User: What is the target, and where does the binder sit?

Reply: It is a bacterial STAS domain-containing protein. The site is mostly helical, with hydrophobic patches bordered by polar and charged residues.

User: Here are the starting sequences.

Target: MNIERKDIEGESIFIIMDELVSHNISYLSDELHRFAKNETGDAIIDLTYVRKIDSMSIAALIRFKNMLADNGRTMHLINPSETVLRVLELSGLEKFLLE

Binder, an 87-residue minibinder: MRERLEKLYERAKRHSGDPEKVLENYRLAMEEIERAAEEEKENGEDEHKAEDLEALYDYMELRVKEFESGEIPINAGINFIKLMLNN

Here is the predicted structure of the unmutated complex.
């Protein structure tokens, strides 16, 4: 899984260059875990290039959001594709993950 | 776990007009997630997978209160179980 990262004062933007599916998520989970544990600041997950998301990838994002929130930090998803947005809306996750 | 989740989804969908029965199946799906987290800890191949499943369980528990209050439509809970089947 390829992830590009841009750091802007107080925020880190993780640009996901692959699908968010269970066989790919371990790499992302490791990167996000290291960020939550070893750094300070908020996170933005950029979904511009993501065409598919499954339940385990969503679980990993929920965990990451909670890890940051425990320290007063935020995680936001941006630029979901129409397909990803529909999955989040139908499952009741839109407000939790996109806002 | 997959066979069990399929039955819970079908049951919840069949009773979609009965919020109490839908919530009952949603809670049973939470138990399946908890069991899966325990199994993943025993199998140990992905160190984050058990923690991810625990976070999913905690999220589902938070949503129960929102379903009971009517803040979120119970059909979203049915669709969430379906999402768990479509990995």
């Amino acid at each position: 899984m390829n992830i590009e990262r841009k750091d802007i004062e107080g925020e880190s933007i993780f640009i996901i260059m692959d699908e968010l599916v269970s066989h790919n998520i371990s790499y992302l989970s490791d990167e996000l875990h290291r960020f939550a544990k070893n750094e300070t600041g908020d996170a933005i997950i950029d979904l511009t290039y993501v065409r598919k998301i499954d339940s385990m990838s969503i679980a990993a994002l929920i965990r990451f959001k909670n890890m940051l929130a425990d320290n007063g930090r935020t995680m936001h998803l941006i630029n979901p594709s129409e397909t990803v947005l529909r999955v989040l809306e139908l499952s009741g996750l839109e407000k939790f993950l996109l806002e | 776990m997959r066979e069990r989740l399929e039955k819970l989804y079908e049951r919840a969908k069949r009773h979609s007009g009965d919020p109490e029965k839908v919530l009952e199946n949603y809670r049973l799906a939470m138990e399946e997630i908890e069991r899966a987290a325990e199994e993943e800890k025993e199998n140990g191949e992905d160190e984050h997978k058990a923690e991810d499943l625990e976070a999913l369980y905690d999220y589902m528990e938070l949503r129960v209160k929102e379903f009971e209050s009517g803040e979120i439509p119970i059909n979203a809970g049915i669709n969430f179980i379906k999402l768990m089947l479509n990995n």

How should I read the results?

Reply: All structures and binding effects here are computed, and only experiments could confirm them. Each variant is compared with the working design, the best so far.

User: What does F80W do to the binder?

Reply: It makes binding much less likely, by the model. F80, in helix 4, rests against target L93, whereas the variant has no reliable bound pose. The larger indole may not fit there.

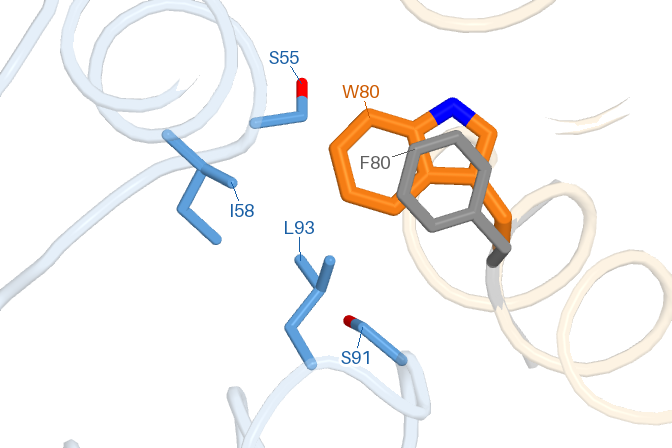
F80W near target I58 and L93, with the old side chain gray, the new one orange and target residues blue, as in all close-ups. The close-ups each come from a single predicted structure, whose polar contacts are dashed; the text follows the consensus of the predictions, so the two can differ.

User: And D52E?

Reply: Predicted binding is much stronger. In helix 3, D52 lies against target A59, A60 and R63, forming a salt bridge with the arginine. Glutamate keeps all this and adds a hydrogen bond to target S29, while binder H48 gains packing against target D30. The extra methylene probably lets the carboxylate reach both polar partners. D52E enters the working design.

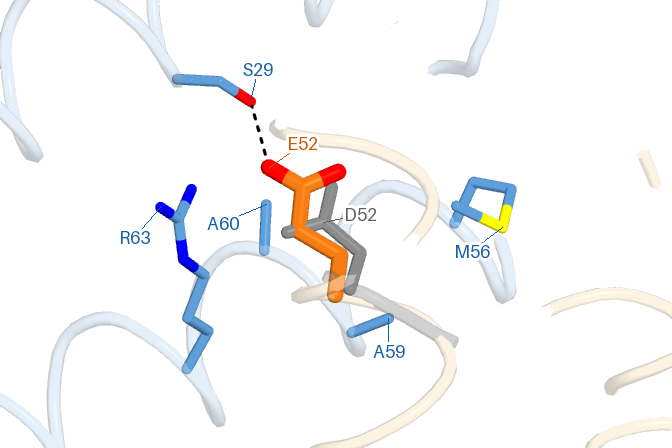
D52E with target S29, A59, A60 and R63.

User: How does N79L fare?

Reply: It is predicted to bind far more weakly. N79, in helix 4, touches target L90 and hydrogen-bonds to its backbone. Leucine keeps only the packing. A branched hydrophobic group may sit poorly beside that polar backbone, so N79 stays.

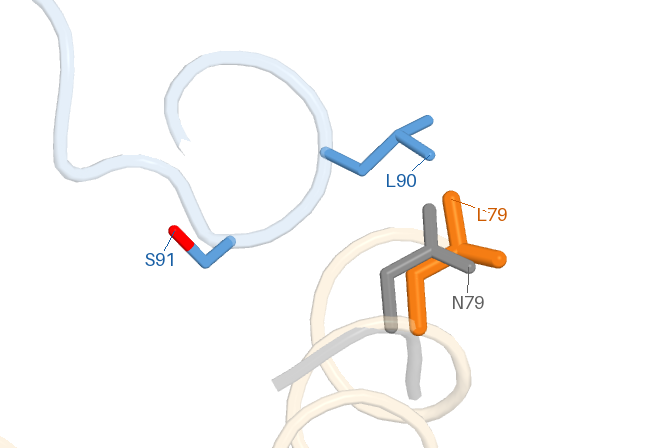
N79L beside target L90 and S91.

User: What about E51G?

Reply: It is predicted to be neutral and is not kept. Glycine gives up this helix 3 residue's salt bridge to target R63. Binder E52 loses its own bridge too, and binder H48 trades its packing and hydrogen bond with that arginine for a bond involving backbone. The contacts don't explain why these losses cost so little.

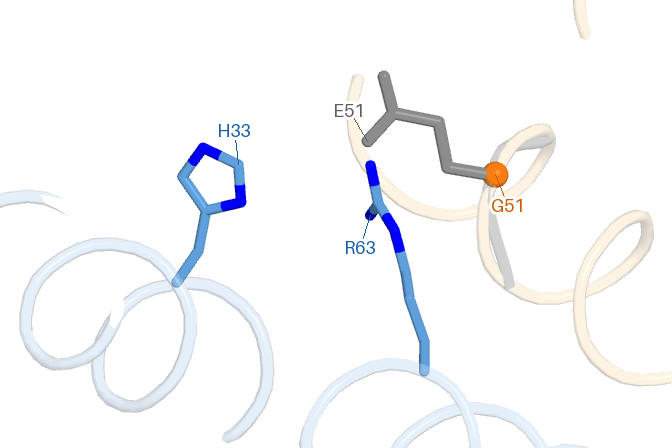
E51G with target H33 and R63.

User: What happens with N79Y?

Reply: The variant is inferior by the score. Tyrosine loses the hydrogen bond to the backbone of target L90, though it touches both L90 and S91, and binder F80 now meets S91 too. Added contact evidently doesn't make a large ring suitable here.

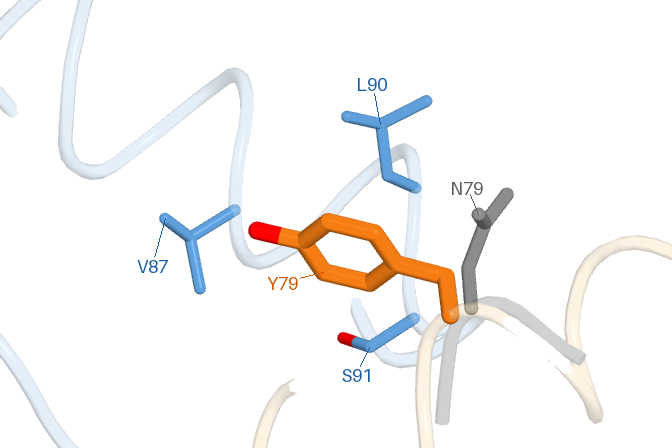
N79Y with target V87, L90 and S91.

User: And R63E, on the binder?

Reply: It is predicted to be strongly deleterious. This helix 3 arginine lies against target G92 and hydrogen-bonds to its backbone. With glutamate, the model finds no dependable pose. A shorter, negative side chain cannot donate that bond, and might be repelled by backbone carbonyls.

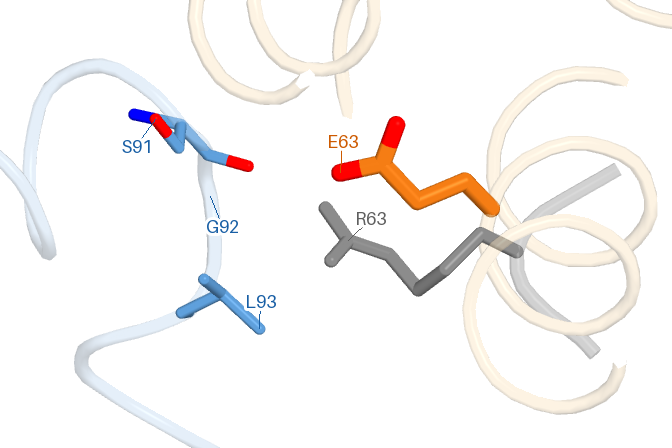
R63E laid onto the earlier design's pose, near target S91, G92 and L93.

User: How does E52A compare?

Reply: It is far less likely to bind, by the model. Alanine retains only the contact with target A59, losing A60, the S29 hydrogen bond and the R63 salt bridge. Binder H48 also loses packing on target H33 and R63, and binder Y59 its bond to the target G92 backbone. Taken with aspartate, this suggests that both charge and reach matter, and E52 stays.

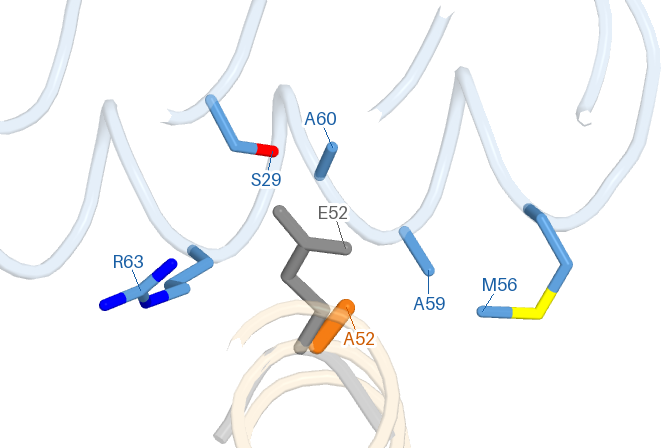
E52A with target S29, A59, A60 and R63.

User: What does L56Q do?

Reply: Predicted binding is much weaker. Binder L56, in helix 3, sits against target A59, and glutamine leaves no convincing pose. Burying an amide against a methyl group, which offers no hydrogen bond, is probably costly.

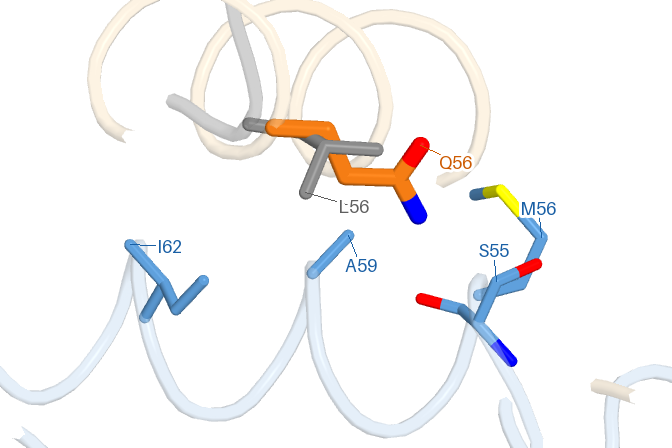
L56Q laid onto the earlier design's pose, near target M56, A59 and I62.

User: And N86S?

Reply: It is predicted to bind more tightly. N86, late in helix 4, only grazes target D54 and S55. Serine settles against D54 and hydrogen-bonds to the S55 backbone, perhaps because its small hydroxyl fits where the amide cannot. The working design is now D52E+N86S.

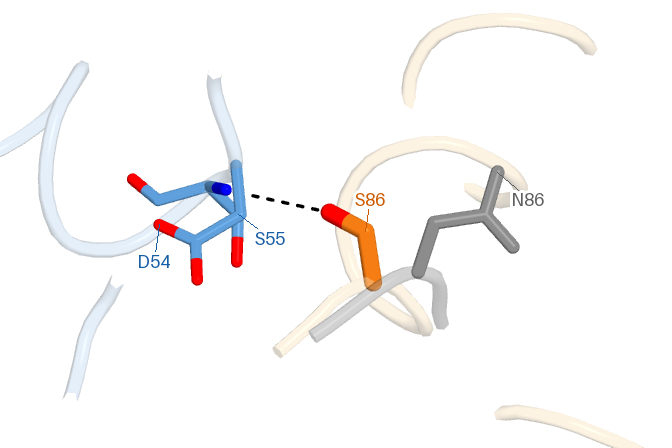
N86S beside target D54 and S55.

User: What about L56H?

Reply: This substitution is predicted to be highly deleterious. Leucine's contact with target A59 gives way to a complex the model cannot place with confidence. Histidine, like glutamine, brings polar atoms to a spot that appears to need a hydrophobic group.

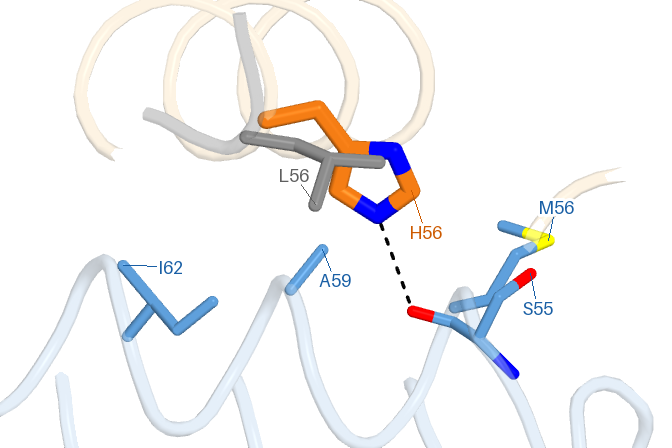
L56H with target M56, A59 and I62.

User: How does N87Y do?

Reply: Predicted binding is weaker. In the working design, the binder's terminal N87 just brushes target S22 and D54. Tyrosine leans on target M56 instead. The ring may suit this polar edge poorly, but the contacts give no clear cause.

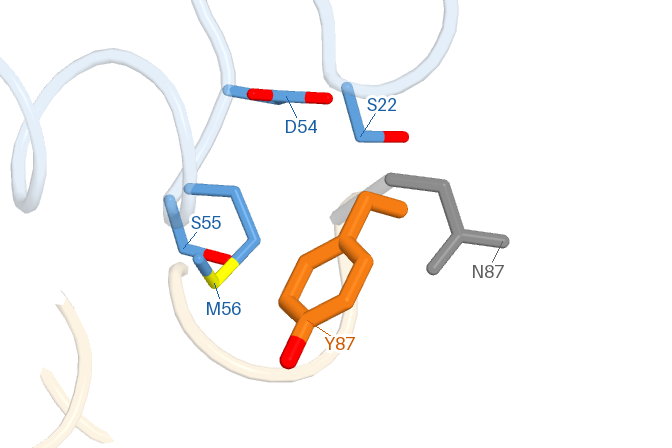
N87Y with target S22, D54, S55 and M56.

User: And A76K?

Reply: It is superior by the score. A76, in helix 4, hardly reaches target L90, S91 and G92. Lysine extends along S91 and G92, hydrogen-bonds to the target E89 backbone and forms a salt bridge with target E94. A flexible, positive side chain seems well matched to this acidic edge. The working design becomes D52E+N86S+A76K.

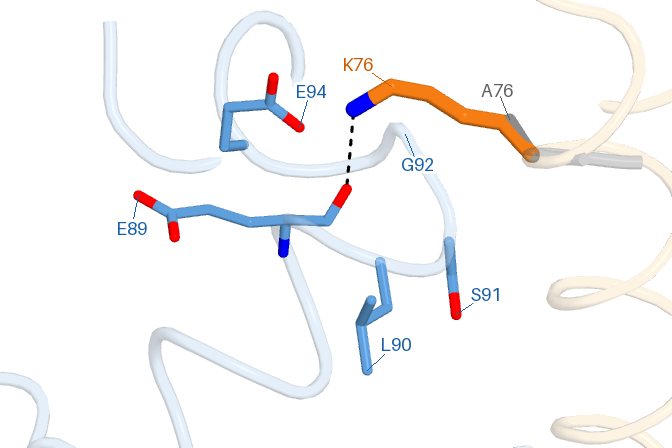
A76K with target E89, S91, G92 and E94.

User: What does N79G do?

Reply: Predicted binding is about the same, so N79 stays. Glycine loses the hydrogen bond and nearly all contact with target L90, while binder L83 gains contact with target S91. That bond therefore looks dispensable, and the trouble with leucine and tyrosine more likely lies in their hydrophobic bulk.

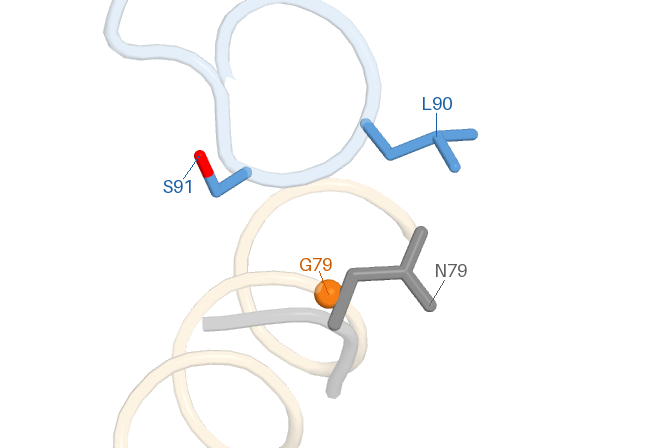
N79G beside target L90 and S91.

User: What about K41R?

Reply: It is predicted to be neutral and is not carried forward. Neither side chain at this helix 2 position makes lasting contact with the target, and the charge is unchanged.

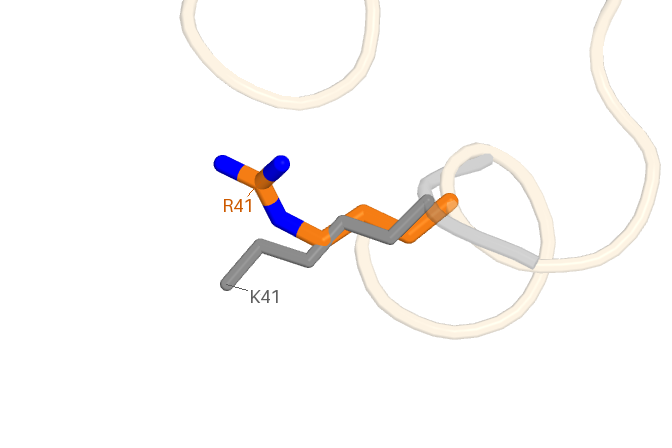
K41R, with no target residue close enough to be drawn.

User: And K76R?

Reply: It is less likely to bind, by the model. Arginine keeps the salt bridge to target E94 and the contact with G92, but loses S91 and the bond to the E89 backbone. Positive charge alone seems insufficient, and lysine's compact tip may fit better than a broad guanidinium.

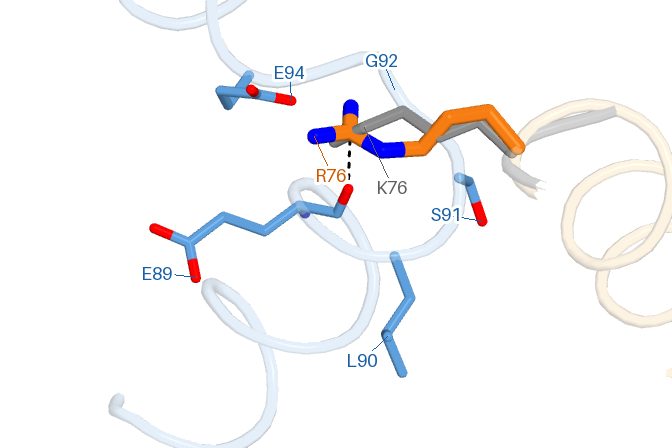
K76R with target E89, S91, G92 and E94.

User: How does A55V fare?

Reply: It is far inferior by the score. In helix 3, both alanine and valine touch target I62 and R63, but the surroundings shift. Binder K49, E52 and S86 lose packing on target M56, R63 and D54 respectively, while binder L83 and N87 gain contacts. The branched valine may wedge the helix out of its close fit.

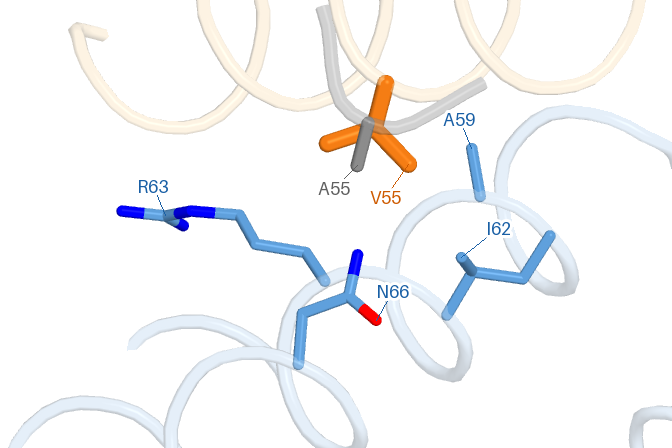
A55V with target A59, I62, R63 and N66.

User: What happens with K76E?

Reply: It is predicted to bind more weakly. Glutamate touches only target G92, giving up S91, the E89 backbone bond and the E94 salt bridge. It also brings negative charge toward an acidic region, which is probably unfavorable. K76 stays.

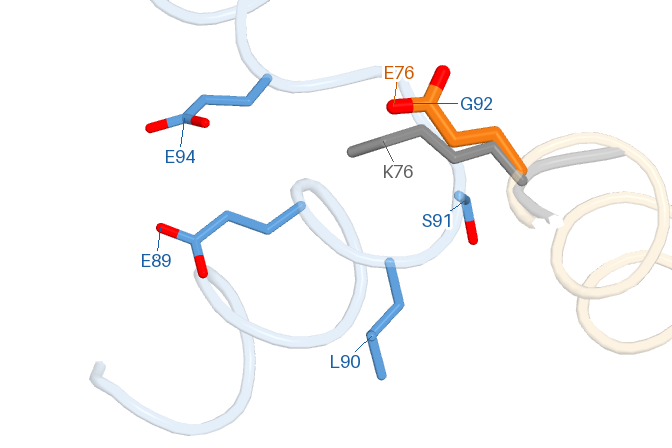
K76E with target E89, G92 and E94.

User: And L83Q?

Reply: Binding is much less likely, by the model. Binder L83, in helix 4, nestles against target I58, and with glutamine no trustworthy pose emerges. As at binder position 56, a polar amide seems unable to replace a hydrophobic contact.

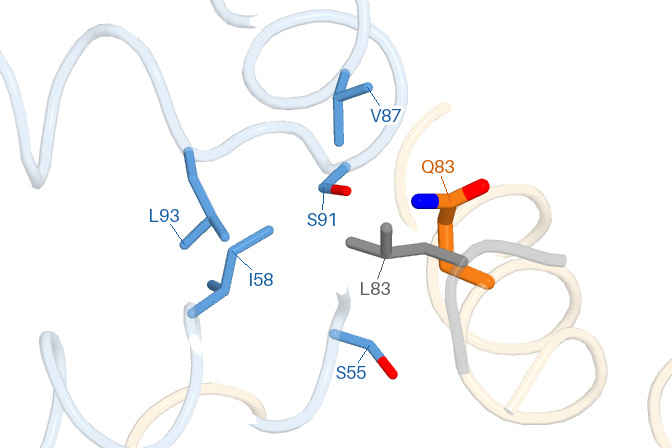
L83Q with target I58, V87 and L93.

User: Which design is best overall?

Reply: D52E+N86S+A76K, which has a confidently modelled interface and is predicted to bind much more tightly than the starting design.

Its sequence is: MRERLEKLYERAKRHSGDPEKVLENYRLAMEEIERAAEEEKENGEDEHKAEELEALYDYMELRVKEFESGEIPINKGINFIKLMLSN

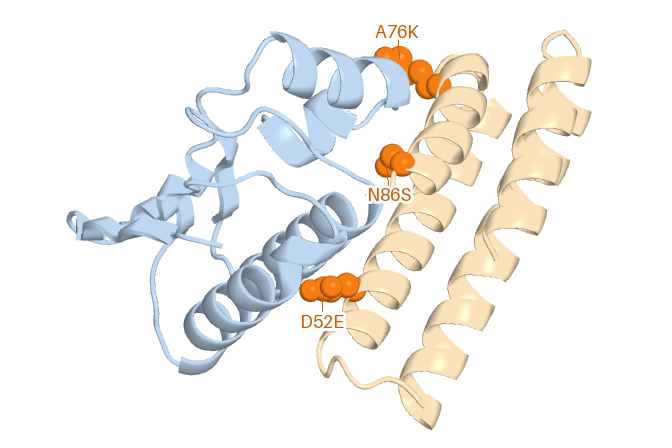
The whole final complex, with the target pale blue, the binder pale orange and the side chains that differ from the start as orange spheres.

User: So what does this target want from a binder?

Reply: The predictions favor a hydrophobic center on helices 3 and 4, with binder L56, F80 and L83 against target A59, L93 and I58 respectively, and a small alanine at binder position 55.

Around that center, they favor polar side chains of suitable length: glutamate at binder 52 for target S29 and R63, lysine at binder 76 for target E94 and the E89 backbone, and serine at binder 86 for target D54 and S55. Binder H48 and Y59 also make many contacts, but are untested. Glycine is tolerated at binder 51 and 79.

On the binder, the predictions argue against polar replacements at 56 or 83, extra bulk at 55 or 80, large hydrophobic groups at 79 or 87, trimming E52, swapping K76 for arginine, and negative charge at 63 or 76.